# Nanobody mutations against a YlxR domain-containing protein

The target is a YlxR domain-containing protein from Candidatus Cloacimonadota.

Target sequence: MVNKNSHADHLPERTCVICRKKMEKEALIRFVVLDNEIVFDLQKKIASRGFYVCNNNLCVEKLDKWIRKHKKQ

Starting nanobody, numbered sequentially rather than by an antibody scheme: QVQLVESGGGLVQAGGSLRLSCAASGFTDDNYTVAWFRRAPGKEREFVAAIFWSIGITYYADSVKGRFTISRDHAKNTVSLQMNSLRPEDTAVYYCAADTIPRYRRYREEYYDYWGQGTRVTVSA

Folding the sequences together gives this model.
Amino acid sequence: MVNKNSHADHLPERTCVICRKKMEKEALIRFVVLDNEIVFDLQKKIASRGFYVCNNNLCVEKLDKWIRKHKKQ
Amino acid sequence: QVQLVESGGGLVQAGGSLRLSCAASGFTDDNYTVAWFRRAPGKEREFVAAIFWSIGITYYADSVKGRFTISRDHAKNTVSLQMNSLRPEDTAVYYCAADTIPRYRRYREEYYDYWGQGTRVTVSA
């Protein structure tokens, strides 16, 4: 018998794609890339690969350069 | 369902200030962007400013940076545009618009599915 273990006891961490700081997922803005556009997903509803960025204009403004570099990869 | 109603337009002298308001209702969640666009006489409608409703990240057209401030008030369900240091070239009909897909790039009017009726701002010399 396999019980699904709850992982709600830990605070998952993610890394900002701009400044590379690692912090709790809930302190970051989740976004996805759809049709070569960045779409913010604040309700965590979009079933696509998620990326994360700091909730401040300094990091958010740099996403334009990030998406260009990401598309080349 | 989604309704946007602008207010606060009027006549003001150059160097003066106005505060526009957009009452927003009918959204199913808070994952949306509200923006202001404007149309000057004889010109295409252009982006002014945008704010993500839930997180408060803001964007401004270069022509208004430092003079205009967009803000939101969760309690009143409103988005405001504080316009300072107004110039005659700011004369336009100002439109509130909303996009329920909060895209990083905010300046394309075709992304916005919901629009208010517009409020006229006239800046005299």

All structures and binding effects here are computed predictions, not laboratory measurements.

## Variant 1: N31K and Y59K

Binder Asn31 in CDR1 rests against target Leu42 and Gln43, and Tyr59 in CDR2 against target Val60. Which is predicted to bind more strongly, the double lysine variant or the starting design?

Prediction: Neither; they look about equivalent, so the starting design stays. Lys31 keeps both neighbours, Lys59 loses Val60, and the salt bridge to target Glu37 passes from binder Arg103 to Arg105. The Tyr59 contact seems dispensable.

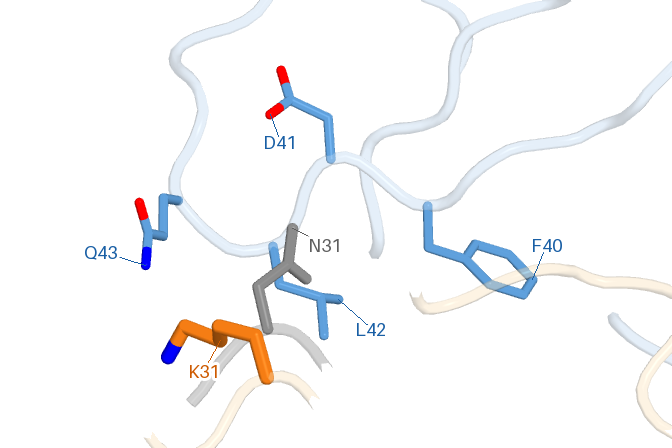
N31K beside target Phe40, Asp41, Leu42 and Gln43, with the old side chain gray, the new one orange and target residues blue. The close-ups each come from a single predicted structure, whose polar contacts are dashed; a bond that most other predictions lack is treated as absent in the text.

## Variant 2: P102L and R103Y

In CDR3, Pro102 touches target Phe40 and shares a backbone hydrogen bond with it, while Arg103 forms a salt bridge with target Glu37. If the starting design acquires both mutations, which way does binding move?

Prediction: Upward, most likely, and both are carried forward. Leu102 keeps the Phe40 contacts and also reaches target Leu42, while Tyr103 lies against target Glu37 and Val39. Together they probably bury enough nonpolar surface to outweigh the lost salt bridge. Binder Asp29 also gains a hydrogen bond to target Gln43.

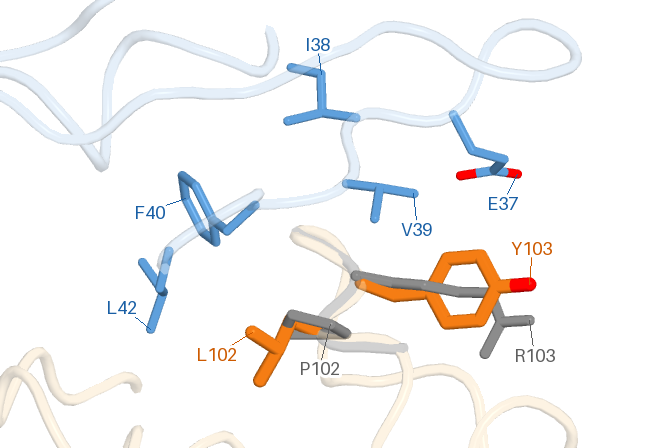
P102L and R103Y with target Glu37, Ile38, Val39, Phe40 and Leu42.

## Variant 3: L102F and Y103R

Binder Leu102 covers target Phe40 and Leu42, and Tyr103 meets target Glu37 and Val39. Do phenylalanine and arginine here tighten or loosen the modelled complex?

Prediction: They loosen it and are dropped. The model finds no reliable placement, so the new contacts are unknown. Phenylalanine may be too bulky, arginine may forfeit the tyrosine's packing, or both.

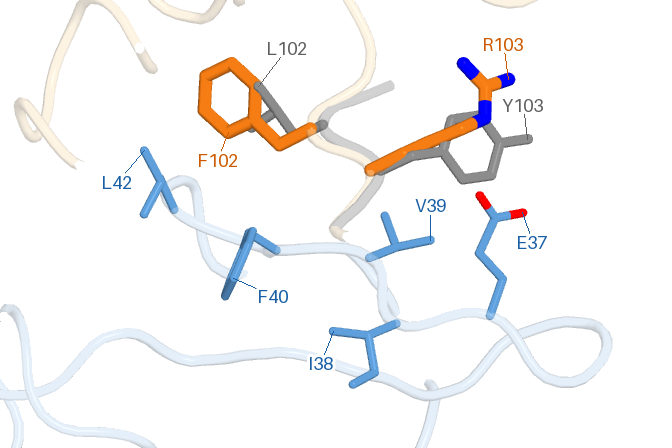
L102F and Y103R with target Glu37, Ile38, Val39, Phe40 and Leu42.

## Variant 4: Y103P and Y111W

In CDR3, Tyr103 lies against target Glu37 and Val39, and Tyr111 hydrogen-bonds to that same glutamate. Which ranks higher, this variant or the best design so far?

Prediction: The best design so far is expected to bind far more strongly, and it stays. The variant has no dependable binding geometry. Proline removes the aromatic ring and may distort the backbone between binder residues 102 and 104, which both pair with a target strand, though this variant cannot separate the two mutations.

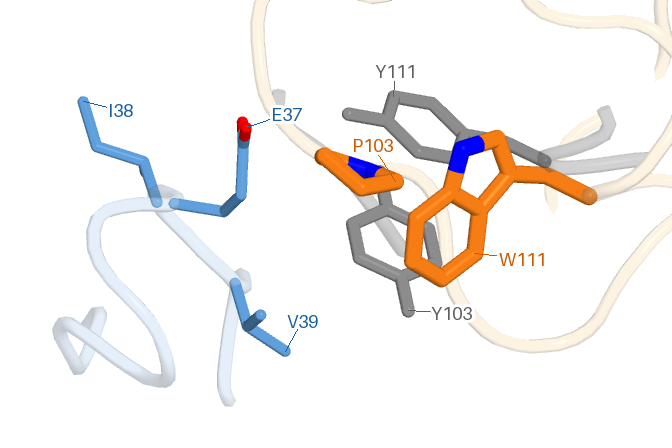
Y103P and Y111W with target Glu37, Ile38 and Val39.

## Variant 5: T33V

Thr33 in CDR1 makes no lasting contact with the target. If it becomes valine, where does predicted binding go?

Prediction: Probably nowhere, and threonine stays. Valine makes no lasting contact either, so this similarly sized replacement seems to matter little in this design.

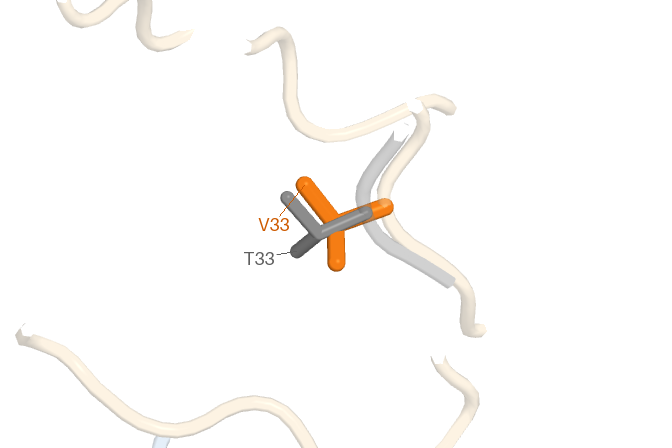
T33V, with no target residue near enough to draw.

## Variant 6: R105G

Arg105 in CDR3 only grazes target Ile67. Does removing its side chain tighten or loosen the modelled complex?

Prediction: Neither; binding is about unchanged, and the variant is set aside. Gly105 has no steady partner, suggesting that the arginine adds little. Binder Asp29 loses its hydrogen bond to target Gln43, and Asn31 its contact with target Leu42, at no evident cost.

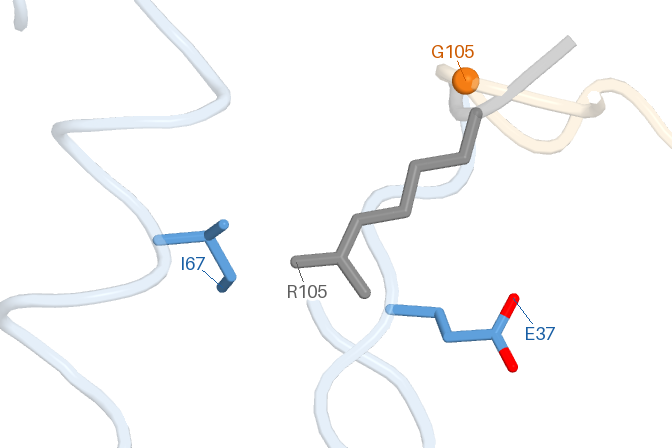
R105G with target Glu37 and Ile67.

## Variant 7: I101W

Ile101 in CDR3 brushes target Val39 and Phe40. Which is predicted to bind more strongly, the tryptophan variant or the best design so far?

Prediction: The best design so far, so isoleucine stays. The variant cannot be placed with confidence. One possibility is that the large indole crowds the neighbouring stretch of CDR3 that pairs with the target.

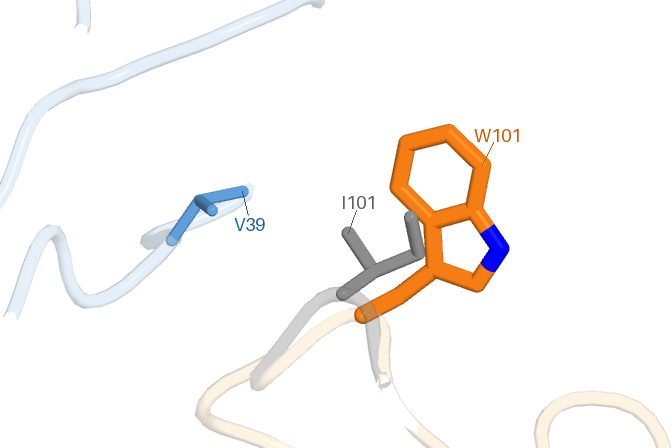
I101W with target Val39.

## Variant 8: Y111W

Binder Tyr111 hydrogen-bonds to target Glu37. If the best design so far takes on tryptophan here alone, which way does binding move?

Prediction: It probably stays flat, and tyrosine is retained. Trp111 leans against Glu37 instead of hydrogen-bonding to it, apparently an even trade. This points to Y103P as the main source of the loss in variant 4.

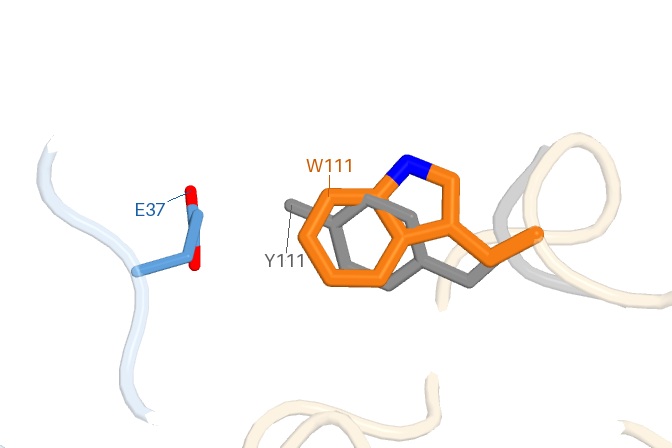
Y111W with target Glu37.

## Variant 9: N31V and Y103G

Binder Asn31 touches target Leu42 and Gln43, while Tyr103 touches target Glu37 and Val39. In the model, do valine and glycine tighten or loosen the complex?

Prediction: They loosen it greatly and are discarded. No trustworthy arrangement emerges. Glycine removes the ring and makes the backbone more flexible, a plausible cause given the other losses when Tyr103 is replaced, but N31V may contribute.

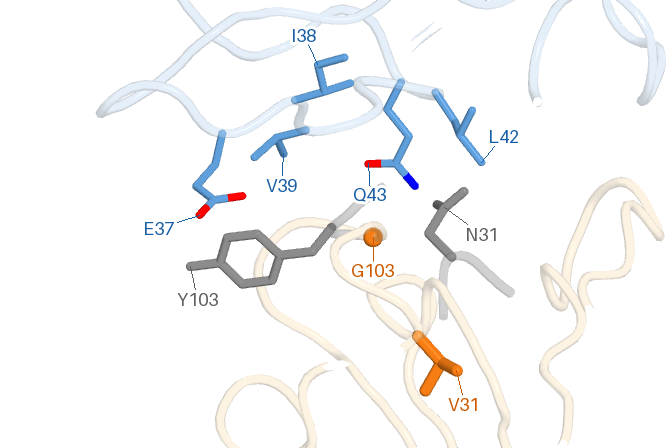
Y103G and N31V laid onto the earlier design's pose, with target Glu37, Ile38, Val39, Leu42 and Gln43.

## Variant 10: I57T and T58H

In CDR2, Ile57 sits against target Asn56, Asn57 and Val60, and Thr58 hydrogen-bonds to target Asn57. How does this variant rank against the best design so far?

Prediction: They look equivalent, so neither mutation is kept. Binder Thr57 retains only Val60, while His58 bonds to target Asn57 through both backbone and side chain. The extra bond may offset the lost packing. The same CDR1 contacts disappear as in variant 6.

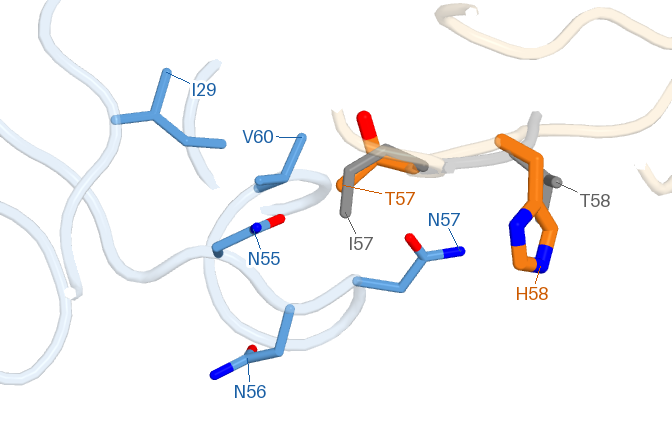
I57T and T58H with target Ile29, Asn55, Asn56, Asn57 and Val60.

## Variant 11: N31D and R105G

Binder Asn31 rests on target Leu42 and Gln43, and Arg105 skims target Ile67. With both mutations added, which direction does predicted binding take?

Prediction: Upward, most likely, and both are carried forward. Asp31 keeps its neighbours and adds a hydrogen bond to Gln43. Binder Ile55 gains target Phe40, Ile57 gains target Ile29, and Arg106 forms a salt bridge with target Glu37. Binder Tyr104 loses target Leu63 and Asp64, plus its hydrogen bond to the Val60 backbone.

Since R105G alone is neutral, N31D probably drives the gain, possibly with the glycine's help. Its carboxylate is a good acceptor for the glutamine's amide.

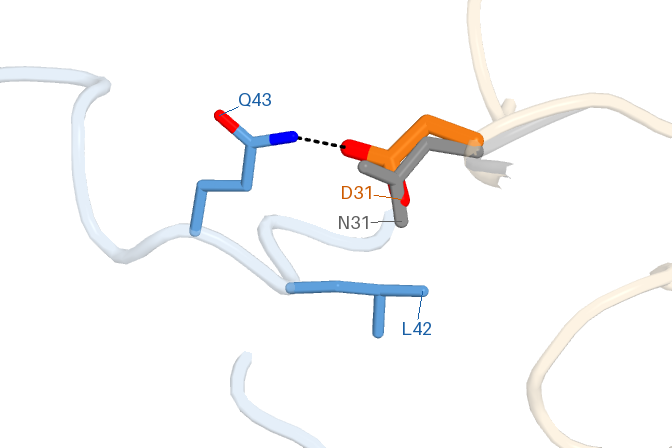
N31D with target Leu42 and Gln43.

## Variant 12: Y107R

Tyr107 in CDR3 has no stable target contact. Does arginine here tighten or loosen the computed complex?

Prediction: It tightens the complex and is kept. Arg107 has no stable partner either, so the contacts do not explain the gain.

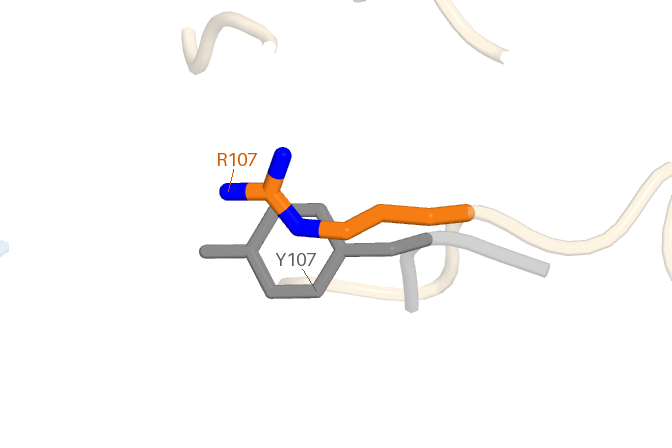
Y107R, with no target residue near enough to draw.

## Variant 13: W53S

Trp53 in CDR2 makes no persistent contact with the target. Which is expected to bind more strongly, the serine variant or the best design so far?

Prediction: The best design so far, so tryptophan stays. Ser53 also lacks a target partner, leaving no direct explanation. The large ring may support the loop carrying binder Phe52 and Ile55.

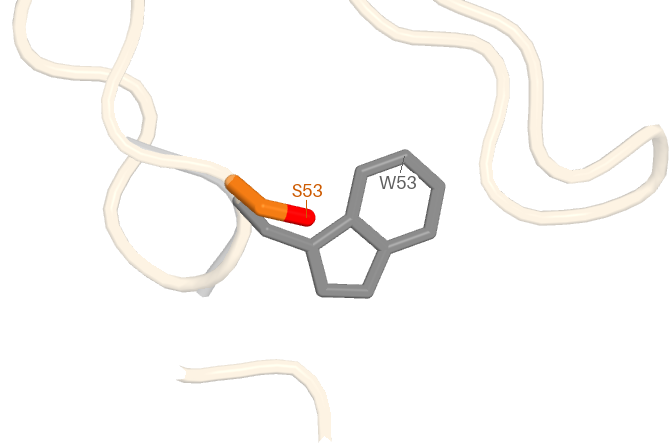
W53S, with no target residue near enough to draw.

## Variant 14: D29T and F52H

Asp29 in CDR1 lightly touches target Gln43, and Phe52 in CDR2 lies against target Phe40. If both mutations enter the best design so far, where does binding move?

Prediction: Sharply downward, most likely, and both are rejected. The model gives no reliable docking. The smaller, more polar histidine may suit Phe40 poorly, but losing the aspartate could also matter.

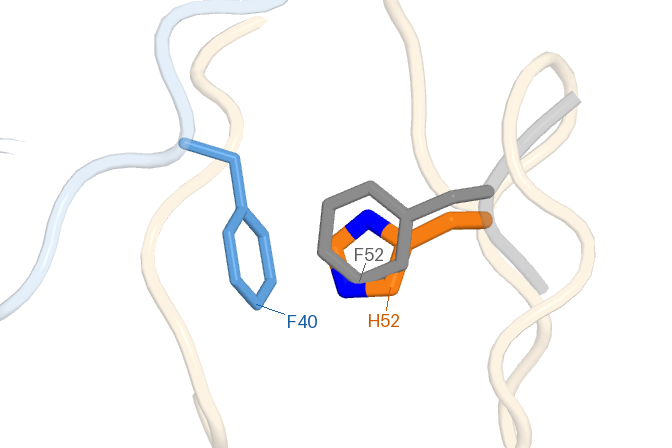
F52H with target Phe40.

## Variant 15: T33V

Binder Thr33 still has no lasting target contact, but the design has acquired N31D, R105G and Y107R since variant 5. Does valine tighten or loosen this modelled complex?

Prediction: It tightens it and is carried forward. Val33 makes no lasting contact that would account for this. Its effect apparently depends on the other mutations, perhaps through the way the loops settle together.

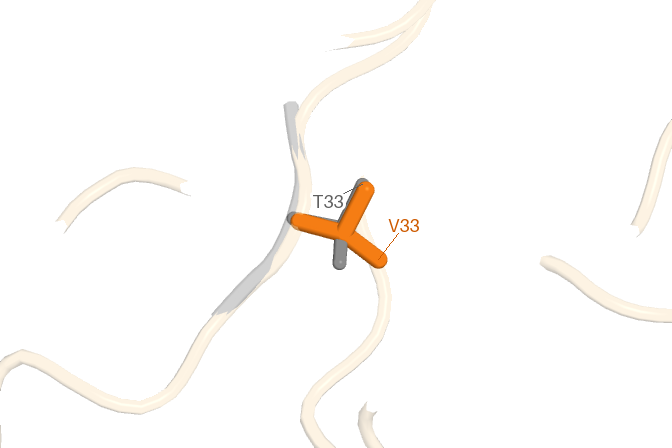
T33V, with no target residue close enough to show.

## Variant 16: D29S and R107E

Binder Asp29 now forms a salt bridge with target Lys45, while Arg107 has no steady partner. Which ranks higher, this variant or the best design so far?

Prediction: The best design so far is expected to bind far more strongly, and it stays. Ser29 loses the bridge and merely brushes target Gln43. Binder Ile55 loses a backbone hydrogen bond to target Asn55, and Ile57 trades target Ile29 for Asn57. The missing bridge and the charge reversal at 107 could each contribute.

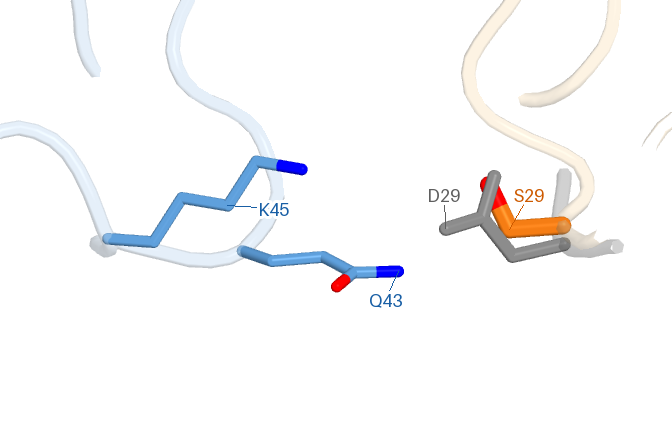
D29S with target Gln43 and Lys45.

## Variant 17: D29W

Binder Asp29 pairs with target Lys45. If tryptophan takes its place, which way does predicted binding move?

Prediction: Downward, most likely, so aspartate stays. Trp29 finds no steady target contact. The likely cost is the salt bridge, which an uncharged ring cannot form.

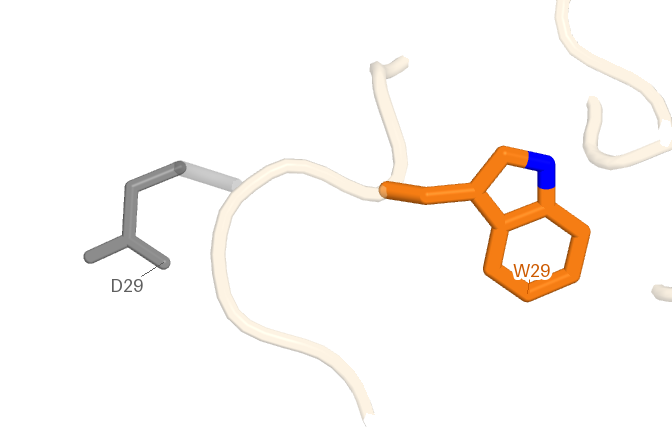
D29W, with the old binder laid onto the new pose and no target residue near enough to draw.

## The final design

The best design overall is variant 15, carrying N31D, T33V, P102L, R103Y, R105G and Y107R. It is predicted to bind far better than the start, with a confidently modelled interface.

Final sequence: QVQLVESGGGLVQAGGSLRLSCAASGFTDDDYVVAWFRRAPGKEREFVAAIFWSIGITYYADSVKGRFTISRDHAKNTVSLQMNSLRPEDTAVYYCAADTILYYGRRREEYYDYWGQGTRVTVSA

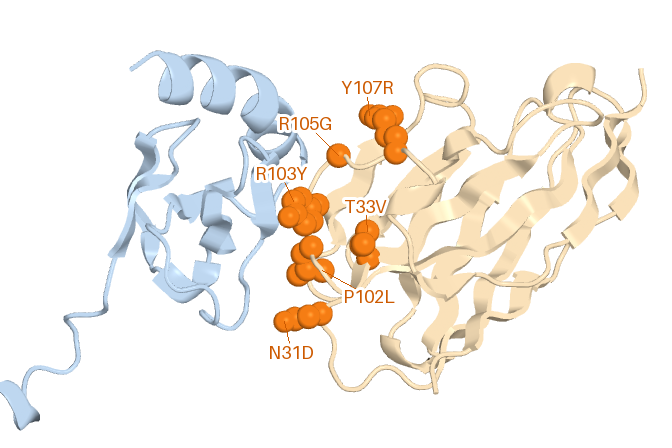
The final complex, with the target pale blue, the binder pale orange and side chains that differ from the start as orange spheres.

## What this target wants from a binder

The predictions favor a CDR3 that pairs with the target's strand, through backbone hydrogen bonds from binder Leu102 to target Phe40 and from Tyr104 to target Ile38. Leucine at 102 and an aromatic ring at 103 add packing along that strand. Nonpolar CDR2 side chains, Phe52, Ile55 and Ile57, together cover target Ile29, Phe40, Leu42 and Val60.

Around this core, they favor complementary polar groups: binder Asp29 for target Lys45, Asp31 for target Gln43, Arg106 for target Glu37, and a hydrogen-bonding residue at 58 for target Asn57. Binder Val33, Trp53 and Arg107 are favored despite having no steady target contact, valine only in the later background.

The predictions argue against tryptophan at binder positions 29 and 101 and serine at 53. Every variant that replaces Tyr103, Leu102 or Phe52 also fares worse, though each carries a second mutation, so those cautions are less certain.